# Design review: a minibinder for a bacterial cobalamin-binding protein

The starting design is a 64-residue helical minibinder that lays its first two helices against a largely helical site on a bacterial cobalamin-binding protein.

Target: MGDEKLLERIEDSVCRFEKGLEMELLPAALDSAPAKEILQALNMGIEKARRLFKKGEYALPDFLLAIDTYRAGVNFFKNRVADADKAARRVVIGVVEGDVHDMGKNIVAAVLEACGFQVTDLGKNIPGDQFLETIRSARPDILALSTMMSTTLEGMKDIIEQVKRDFPETMILVGGAPFDPDLARRIGADGYAENVITIPDETKRVLTVAREKKLLKDTGP

Starting binder: MLERYLEYLAELFKEGDYEFLAAVAEAIMEESGSDFDPEEFVDNFKNLSPDEFVDAFQNAINSR

Folding the sequences together gives this model.
Amino acid sequence: MGDEKLLERIEDSVCRFEKGLEMELLPAALDSAPAKEILQALNMGIEKARRLFKKGEYALPDFLLAIDTYRAGVNFFKNRVADADKAARRVVIGVVEGDVHDMGKNIVAAVLEACGFQVTDLGKNIPGDQFLETIRSARPDILALSTMMSTTLEGMKDIIEQVKRDFPETMILVGGAPFDPDLARRIGADGYAENVITIPDETKRVLTVAREKKLLKDTGP
Amino acid sequence: MLERYLEYLAELFKEGDYEFLAAVAEAIMEESGSDFDPEEFVDNFKNLSPDEFVDAFQNAINSR
């Protein structure tokens, strides 16, 4: 009764982006419930907010504020319990060199964090060599490249070609104003971030492709 | 619509999470039809108090 009520209040606090209440409830929950159940409550809260957004009952600011509340809850646990699954899928994200528009990239990063990805955000106006060095050291599952400008596409294509050549297990997601499905395919991307709603499913699809590529390589000649 | 978000904007500003604040501000601007640059706005006013920041943001939205 007490544990279930407390967990329900935590779930609701995330969904309704009541971060102050969430932060009051979490210490009490840690004393009285398994960490896994508390994390499940956080996850249920953000998933409920995502459904409200998908139905049009939440606007984008509502969903972003729920994501902020979810992130605060997850960060609370990262500091107070043994590390959870370290095999979490990893993303490197950035805006390509020559482009300083990072609002869309920040939204994508926040959504991916809410889906449980470990996101390394390089920022904006990032040289191609920096992307490649980061991939070499971190070996992420996904490289997400963003631009709002057509003039940066040549440089982005160069990055994609080098990543596909040197790090074929890293999948490539692209997004921004110039992109449609055809351009994303032609530039060599594995996936396309069309909008906030489709990012989780597209990312899962891209990771399925990565798993299949790995299996074929491991069993090939 | 704007009024419901003001306390959350103030909270984000107080926490110093300026990148996420700019993302939320952009989303609010899209809903309201405003066209100023949210990142530039946040950078220009991040030395204000949270209440002063919120007043500046509200004035920028309403001056359209």

The binder's first helix sets Tyr5 against target Pro61, Asp62 and Leu65, and Tyr8 against target Phe17 and Leu65. Its second helix runs from Phe20, on target Leu64 and Asp68, to Glu31, on target Ala59 and Pro61. The third reaches target Met103.

Every structure here is predicted, and every verdict on binding is computed from those structures rather than measured. Each mutant is made from the incumbent, the best design so far, and compared with it. Mutations are always in the binder.

## 1. Tyr5 to Val, Leu12 to Val

With these mutations, predicted association deteriorates. The mutant has no reliable pose. Valine cannot reproduce Tyr5's hydrogen bond to target Asp62, a plausible cost, though Leu12, which only grazes the target, shrinks too.

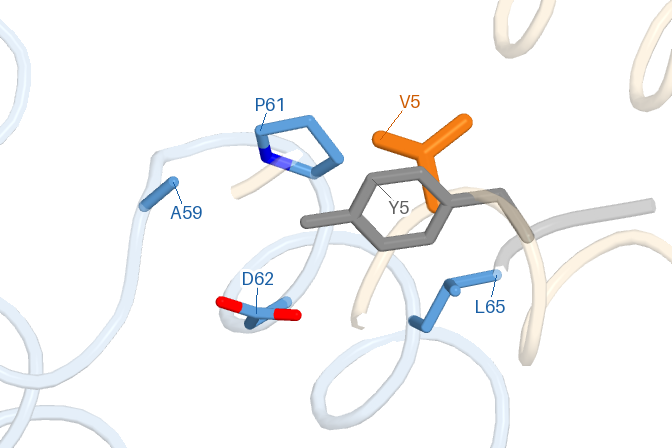
Tyr5 to Val, overlaid on the incumbent's pose near Pro61, Asp62 and Leu65, with the old side chain gray, the new one orange and target residues blue. The close-ups each come from a single predicted structure, whose polar contacts are dashed; the text follows the consensus of the predictions, so the two can differ.

## 2. Glu26 to His, Glu31 to Ile

Predicted affinity after these mutations is improved. His26 loses the glutamate's steady contact with target Met103, while Ile31 keeps target Pro61 but leaves Ala59. Binder Arg4 gains target Phe17. Removing acidic groups from beside nonpolar surface may help, though neither mutation is isolated. This mutant becomes the incumbent.

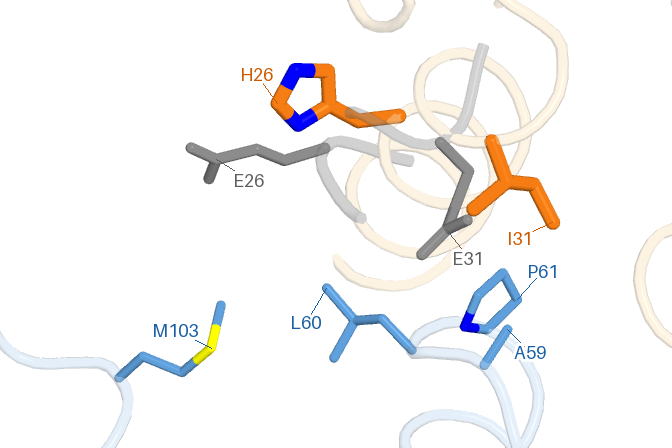
Glu26 to His and Glu31 to Ile, with target Ala59, Leu60, Pro61 and Met103.

## 3. Tyr5 to Leu, Ile28 to Ala

Carrying this pair, the binder is predicted to be far weaker than the incumbent. No dependable pose emerges. Both original residues cover target Pro61, so thinner packing there and the missing bond to target Asp62 are possible causes.

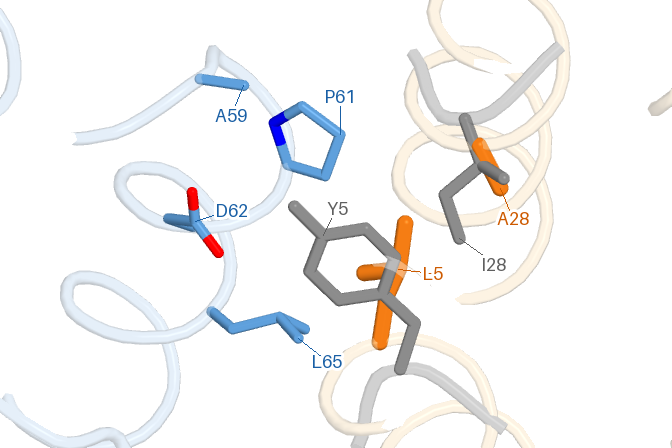
Tyr5 to Leu and Ile28 to Ala, overlaid on the incumbent's pose near target Pro61 and Asp62.

## 4. Arg4 to Ile, Tyr8 to Asn, Phe20 to Lys

Once these mutations are in, expected affinity is lower. The complex cannot be modelled with confidence. In the incumbent, Arg4 hydrogen-bonds to the backbone of target Arg16, Tyr8 to target Asp68 and Thr69, and Phe20 lies across target Leu64, Asp68 and Arg71. Lysine there puts a positive charge near the arginine, which may be unfavorable.

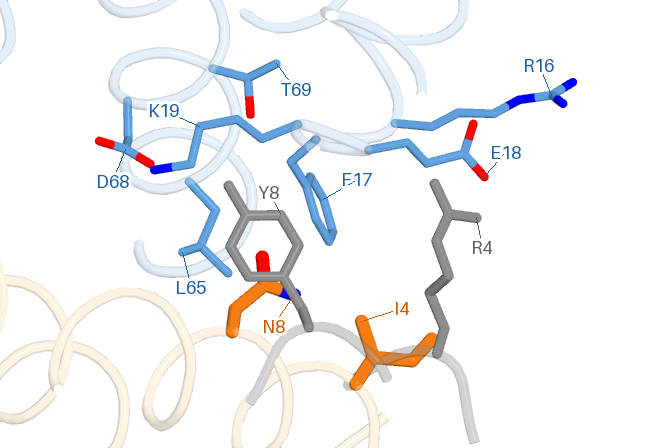
Arg4 to Ile and Tyr8 to Asn, with target Arg16, Phe17, Asp68 and Thr69.

## 5. Arg4 to Trp, Tyr5 to His

With these substitutions, modelled association deteriorates sharply. The pose is uncertain. Arg4's contacts with target Arg16 and Phe17 and Tyr5's with target Pro61 and Asp62 are disturbed together, so the cause is unresolved.

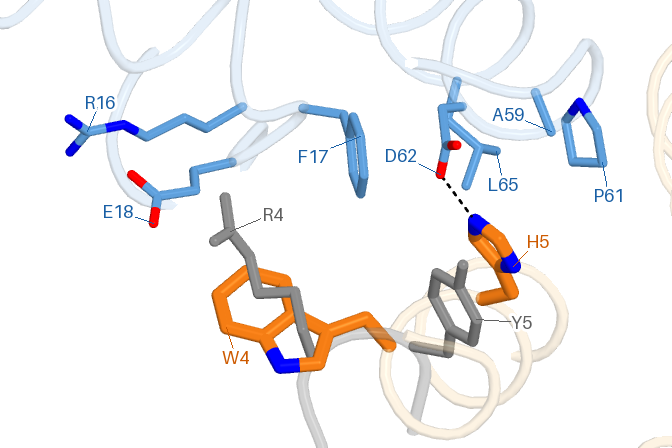
Arg4 to Trp and Tyr5 to His, with target Arg16, Phe17, Pro61 and Asp62.

## 6. Arg4 to Ile, Tyr8 to Asn

On the matter of this pair, predicted binding is essentially unaffected. Ile4 still touches target Phe17 and Asn8 target Leu65, but the old hydrogen bonds are gone, suggesting they are dispensable here. Mutant 4 differs only by Lys20, which pins its decline on that mutation. The incumbent stays.

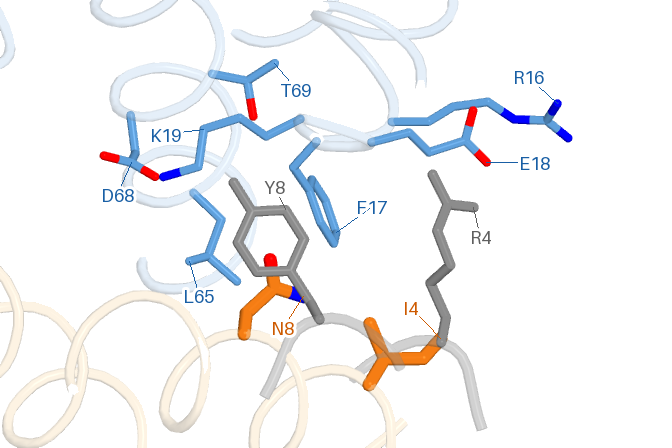
Arg4 to Ile and Tyr8 to Asn, with target Phe17, Leu65, Asp68 and Thr69.

## 7. Phe20 to Asn, Ala27 to Gly

Computed affinity after these mutations is greatly reduced. No trustworthy pose is found. Asparagine probably cannot replace the ring over target Leu64. Glycine also removes the methyl group resting on target Leu60 and Pro61, and may loosen the second helix.

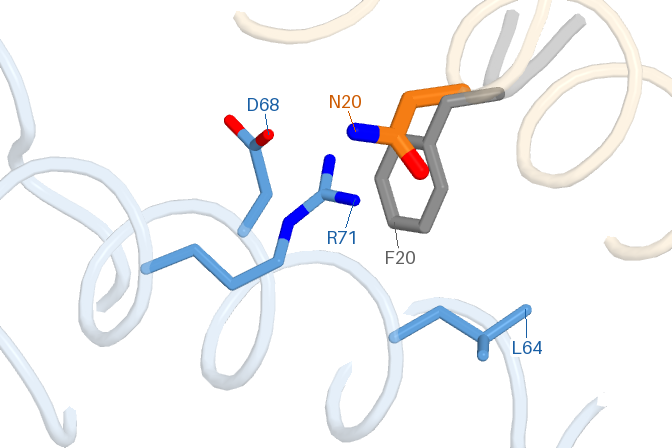
Phe20 to Asn, overlaid on the incumbent's pose beside target Leu64, Asp68 and Arg71.

## 8. Phe20 to Tyr, Ala23 to Met

Carrying these mutations, the binder is predicted to be much stronger than the incumbent. Tyr20 keeps the ring's packing and adds a hydrogen bond to the backbone of target Leu64. Where Ala23 only brushes Leu64, methionine nestles against it and target Met103, Asn106 and Ile107, apparently filling unused space. Binder Tyr8 also gains a bond to target Leu65's backbone. Both mutations carry forward.

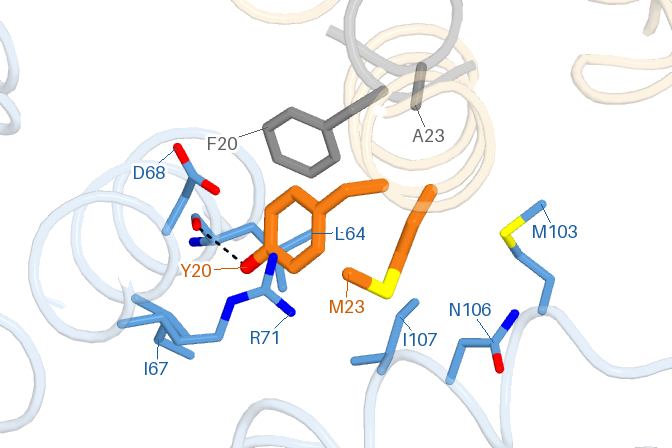
Phe20 to Tyr and Ala23 to Met, with target Leu64, Met103, Asn106 and Ile107.

## 9. Tyr8 to Ser, Tyr20 to Phe, Met23 to Ile

Once this set is in, expected affinity is much lower. Ser8 retains only target Leu65, and Phe20 loses the backbone bond. Ile23 touches target Leu64 and Asn106 but misses Met103 and Ile107. Its shorter, branched side chain may lack the necessary reach, although the other mutations could contribute.

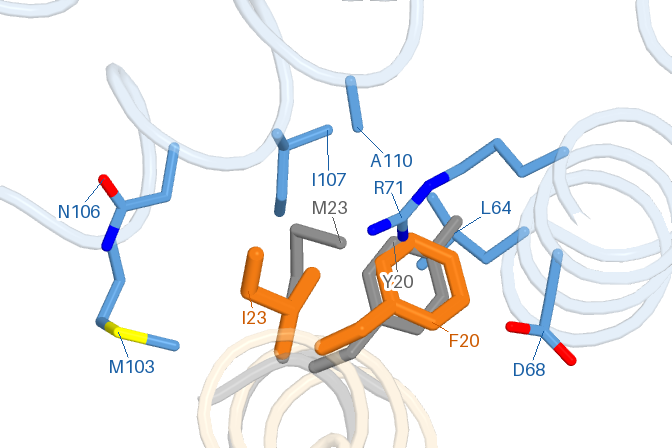
Tyr20 to Phe and Met23 to Ile, with target Leu64, Met103, Asn106 and Ile107.

## 10. Ala27 to Ile, Ile31 to Val

With this pair, predicted association deteriorates badly. Ile27 adds target Ile107 to its contacts with Leu60 and Pro61, but Val31 slips off Pro61 and binder Glu39 leaves target Met103. Extra bulk at 27 may shift the helices, or valine may be too short at 31.

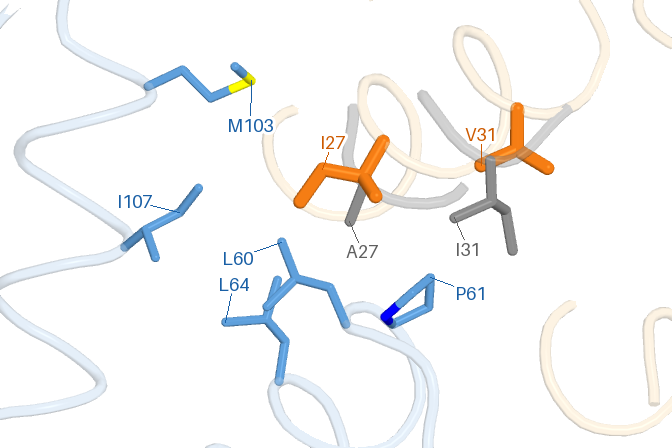
Ala27 to Ile and Ile31 to Val, with target Leu60, Pro61 and Ile107.

## 11. Tyr20 to Phe, Val24 to Met, His26 to Phe

On the matter of these mutations, modelled binding is about the same. Phe20 trades its hydrogen bond for contact with target Ile67. Met24 extends from target Leu65 to Pro61 and Leu64. Phe26 touches target Met103, as His26 does in the current incumbent, and adds Ile107. The wider packing may merely offset losses, including binder Arg4's contacts with target Arg16 and Phe17. The incumbent stays.

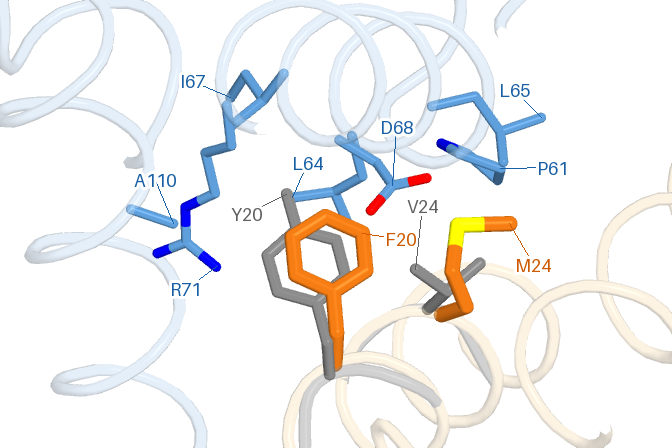
Tyr20 to Phe and Val24 to Met, with target Pro61, Leu64, Leu65 and Ile67.

## 12. Tyr5 to Phe, Glu39 to Gln

Predicted affinity after these mutations is sharply reduced. The binder cannot be placed reliably. Phenylalanine lacks only the hydroxyl that bonds to target Asp62, while glutamine removes a like charge near target Asp102. The hydroxyl is the likelier culprit, though it is not tested alone.

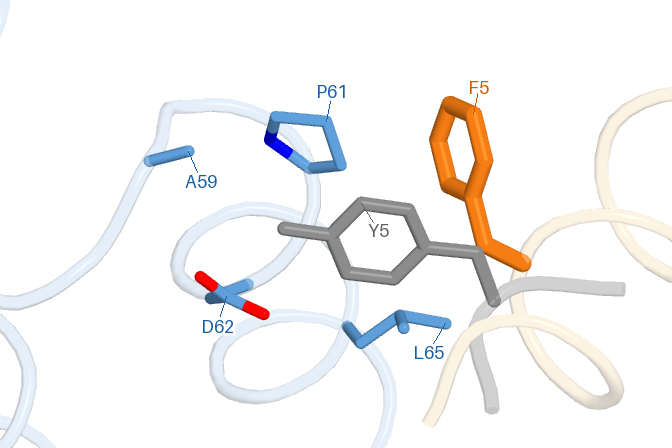
Tyr5 to Phe, with target Pro61, Asp62 and Leu65.

## 13. Tyr5 to Gly, Tyr20 to Phe

Carrying these, the binder is expected to be far weaker than the incumbent. Gly5 only skims target Phe17 and Leu65, abandoning Pro61 and Asp62. Phe20 keeps its packing but not its hydrogen bond, and backbone bonds from binder Arg4 and Tyr8 vanish. Since mutant 11 tolerates Phe20, suspicion falls mainly on glycine.

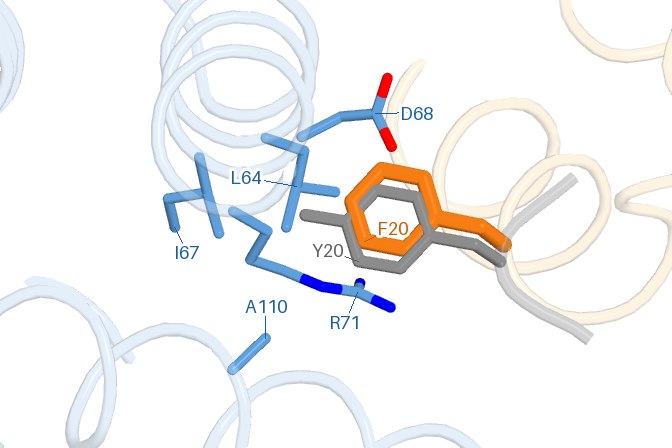
Tyr20 to Phe, with target Leu64, Asp68 and Arg71.

## 14. Tyr5 to Val, Tyr8 to Phe

Once both are in, computed affinity is much lower. Val5 still meets target Pro61 and Leu65, and Phe8 target Phe17 and Leu65, but neither side chain can hydrogen-bond. Given that mutant 6 tolerates losing Tyr8's bonds, the loss at target Asp62 probably matters more.

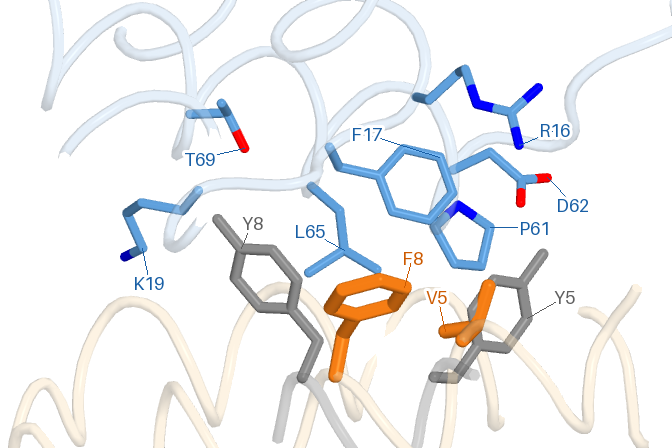
Tyr5 to Val and Tyr8 to Phe, with target Phe17, Pro61, Asp62 and Leu65.

## 15. Arg4 to Phe, Leu12 to Gly, Glu39 to His

With these mutations, predicted association deteriorates severely. There is no credible pose to explain why. Leu12 hardly meets the target, but glycine could destabilize the first helix. The ring replacing Arg4 beside target Phe17, or histidine beside target Met103, could also contribute.

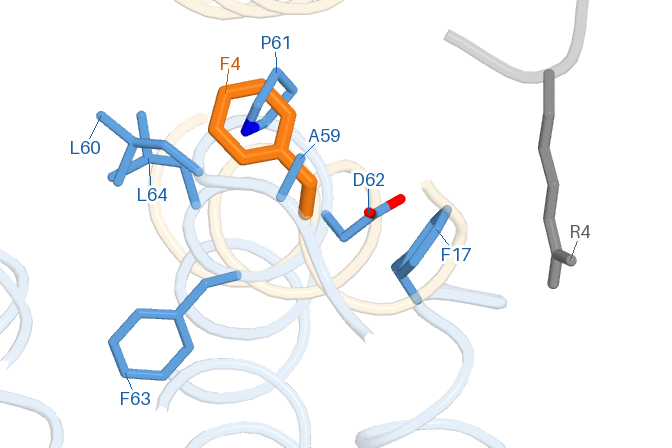
Arg4 to Phe, overlaid on the incumbent's pose near target Phe17, Pro61 and Asp62.

## 16. Tyr8 to Gln, Glu11 to Arg, Glu39 to Lys

On the matter of this set, predicted binding improves. Gln8 gives up tyrosine's hydrogen bonds for one to the backbone of target Phe17, still packing on Phe17 and Leu65. Glu11 has no steady contact, whereas Arg11 forms a salt bridge with target Asp68. Lys39 turns a like-charge encounter with target Asp102 into a salt bridge. These pairings plausibly outweigh the new positive charges' proximity to target Lys19 and Lys124. All three mutations carry forward.

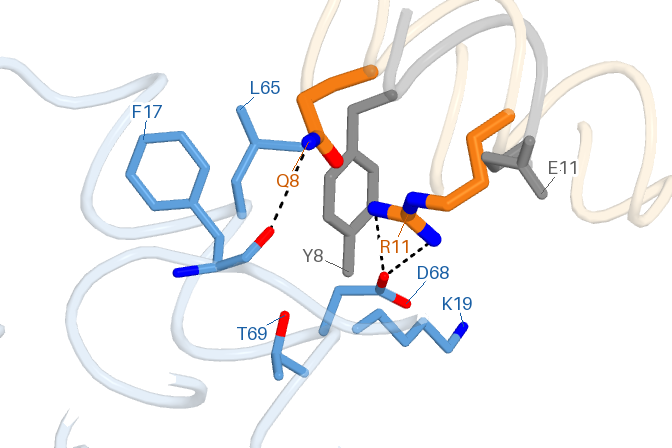
Tyr8 to Gln and Glu11 to Arg, with target Phe17, Lys19, Leu65 and Asp68.

## 17. Arg4 to Glu, Tyr5 to His

Expected affinity after these mutations is roughly unchanged. Glu4 packs against target Phe17, which Arg4 now only grazes. His5 loses target Leu65 but keeps Pro61 and the hydrogen bond to Asp62, supporting the importance of that bond. This suggests Trp4 is the problem in mutant 5, although the backgrounds differ. The incumbent stays.

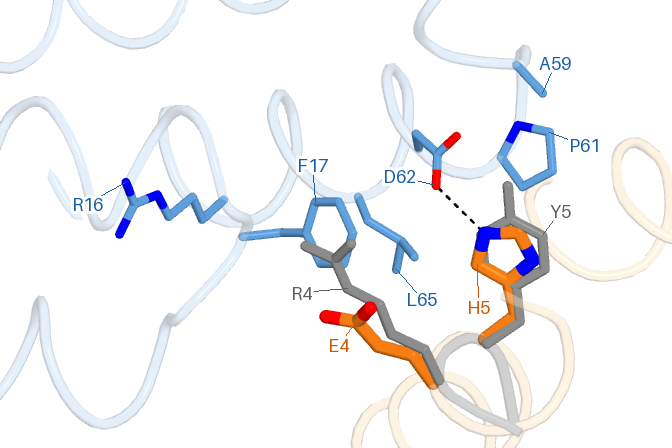
Arg4 to Glu and Tyr5 to His, with target Phe17, Pro61, Asp62 and Leu65.

## The final design

Mutant 16 is the best overall, with a confidently modelled interface and far better predicted binding than the start. Its new residues are Gln8, Arg11, Tyr20, Met23, His26, Ile31 and Lys39.

Final binder: MLERYLEQLARLFKEGDYEYLAMVAHAIMEISGSDFDPKEFVDNFKNLSPDEFVDAFQNAINSR

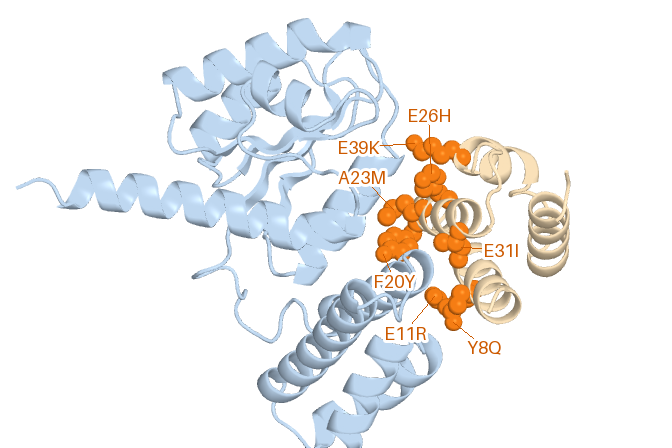
The final complex, with the target pale blue, the binder pale orange and side chains that differ from the start as orange spheres.

## What this target wants

The predictions favor a ring at binder position 5 that covers target Pro61 and donates a hydrogen bond to Asp62: tyrosine, or histidine in one background. Every mutant lacking a donor there fares worse, though always alongside another mutation.

On the second helix, they favor tyrosine or phenylalanine at 20, over target Leu64, and a long, flexible methionine at 23, reaching target Met103 and Ile107. Ala27, Ile28 and Ile31 provide nonpolar cover for target Pro61. At the edges, positive residues at 11 and 39 pair with target Asp68 and Asp102, and position 8 accepts an amide.

Lysine at 20 is the clearest thing to avoid. Evidence from combined mutations also argues against asparagine at 20, large aromatics at 4, glycine within the helices, shortening Leu12, Met23, Ile28 or Ile31, and enlarging Ala27.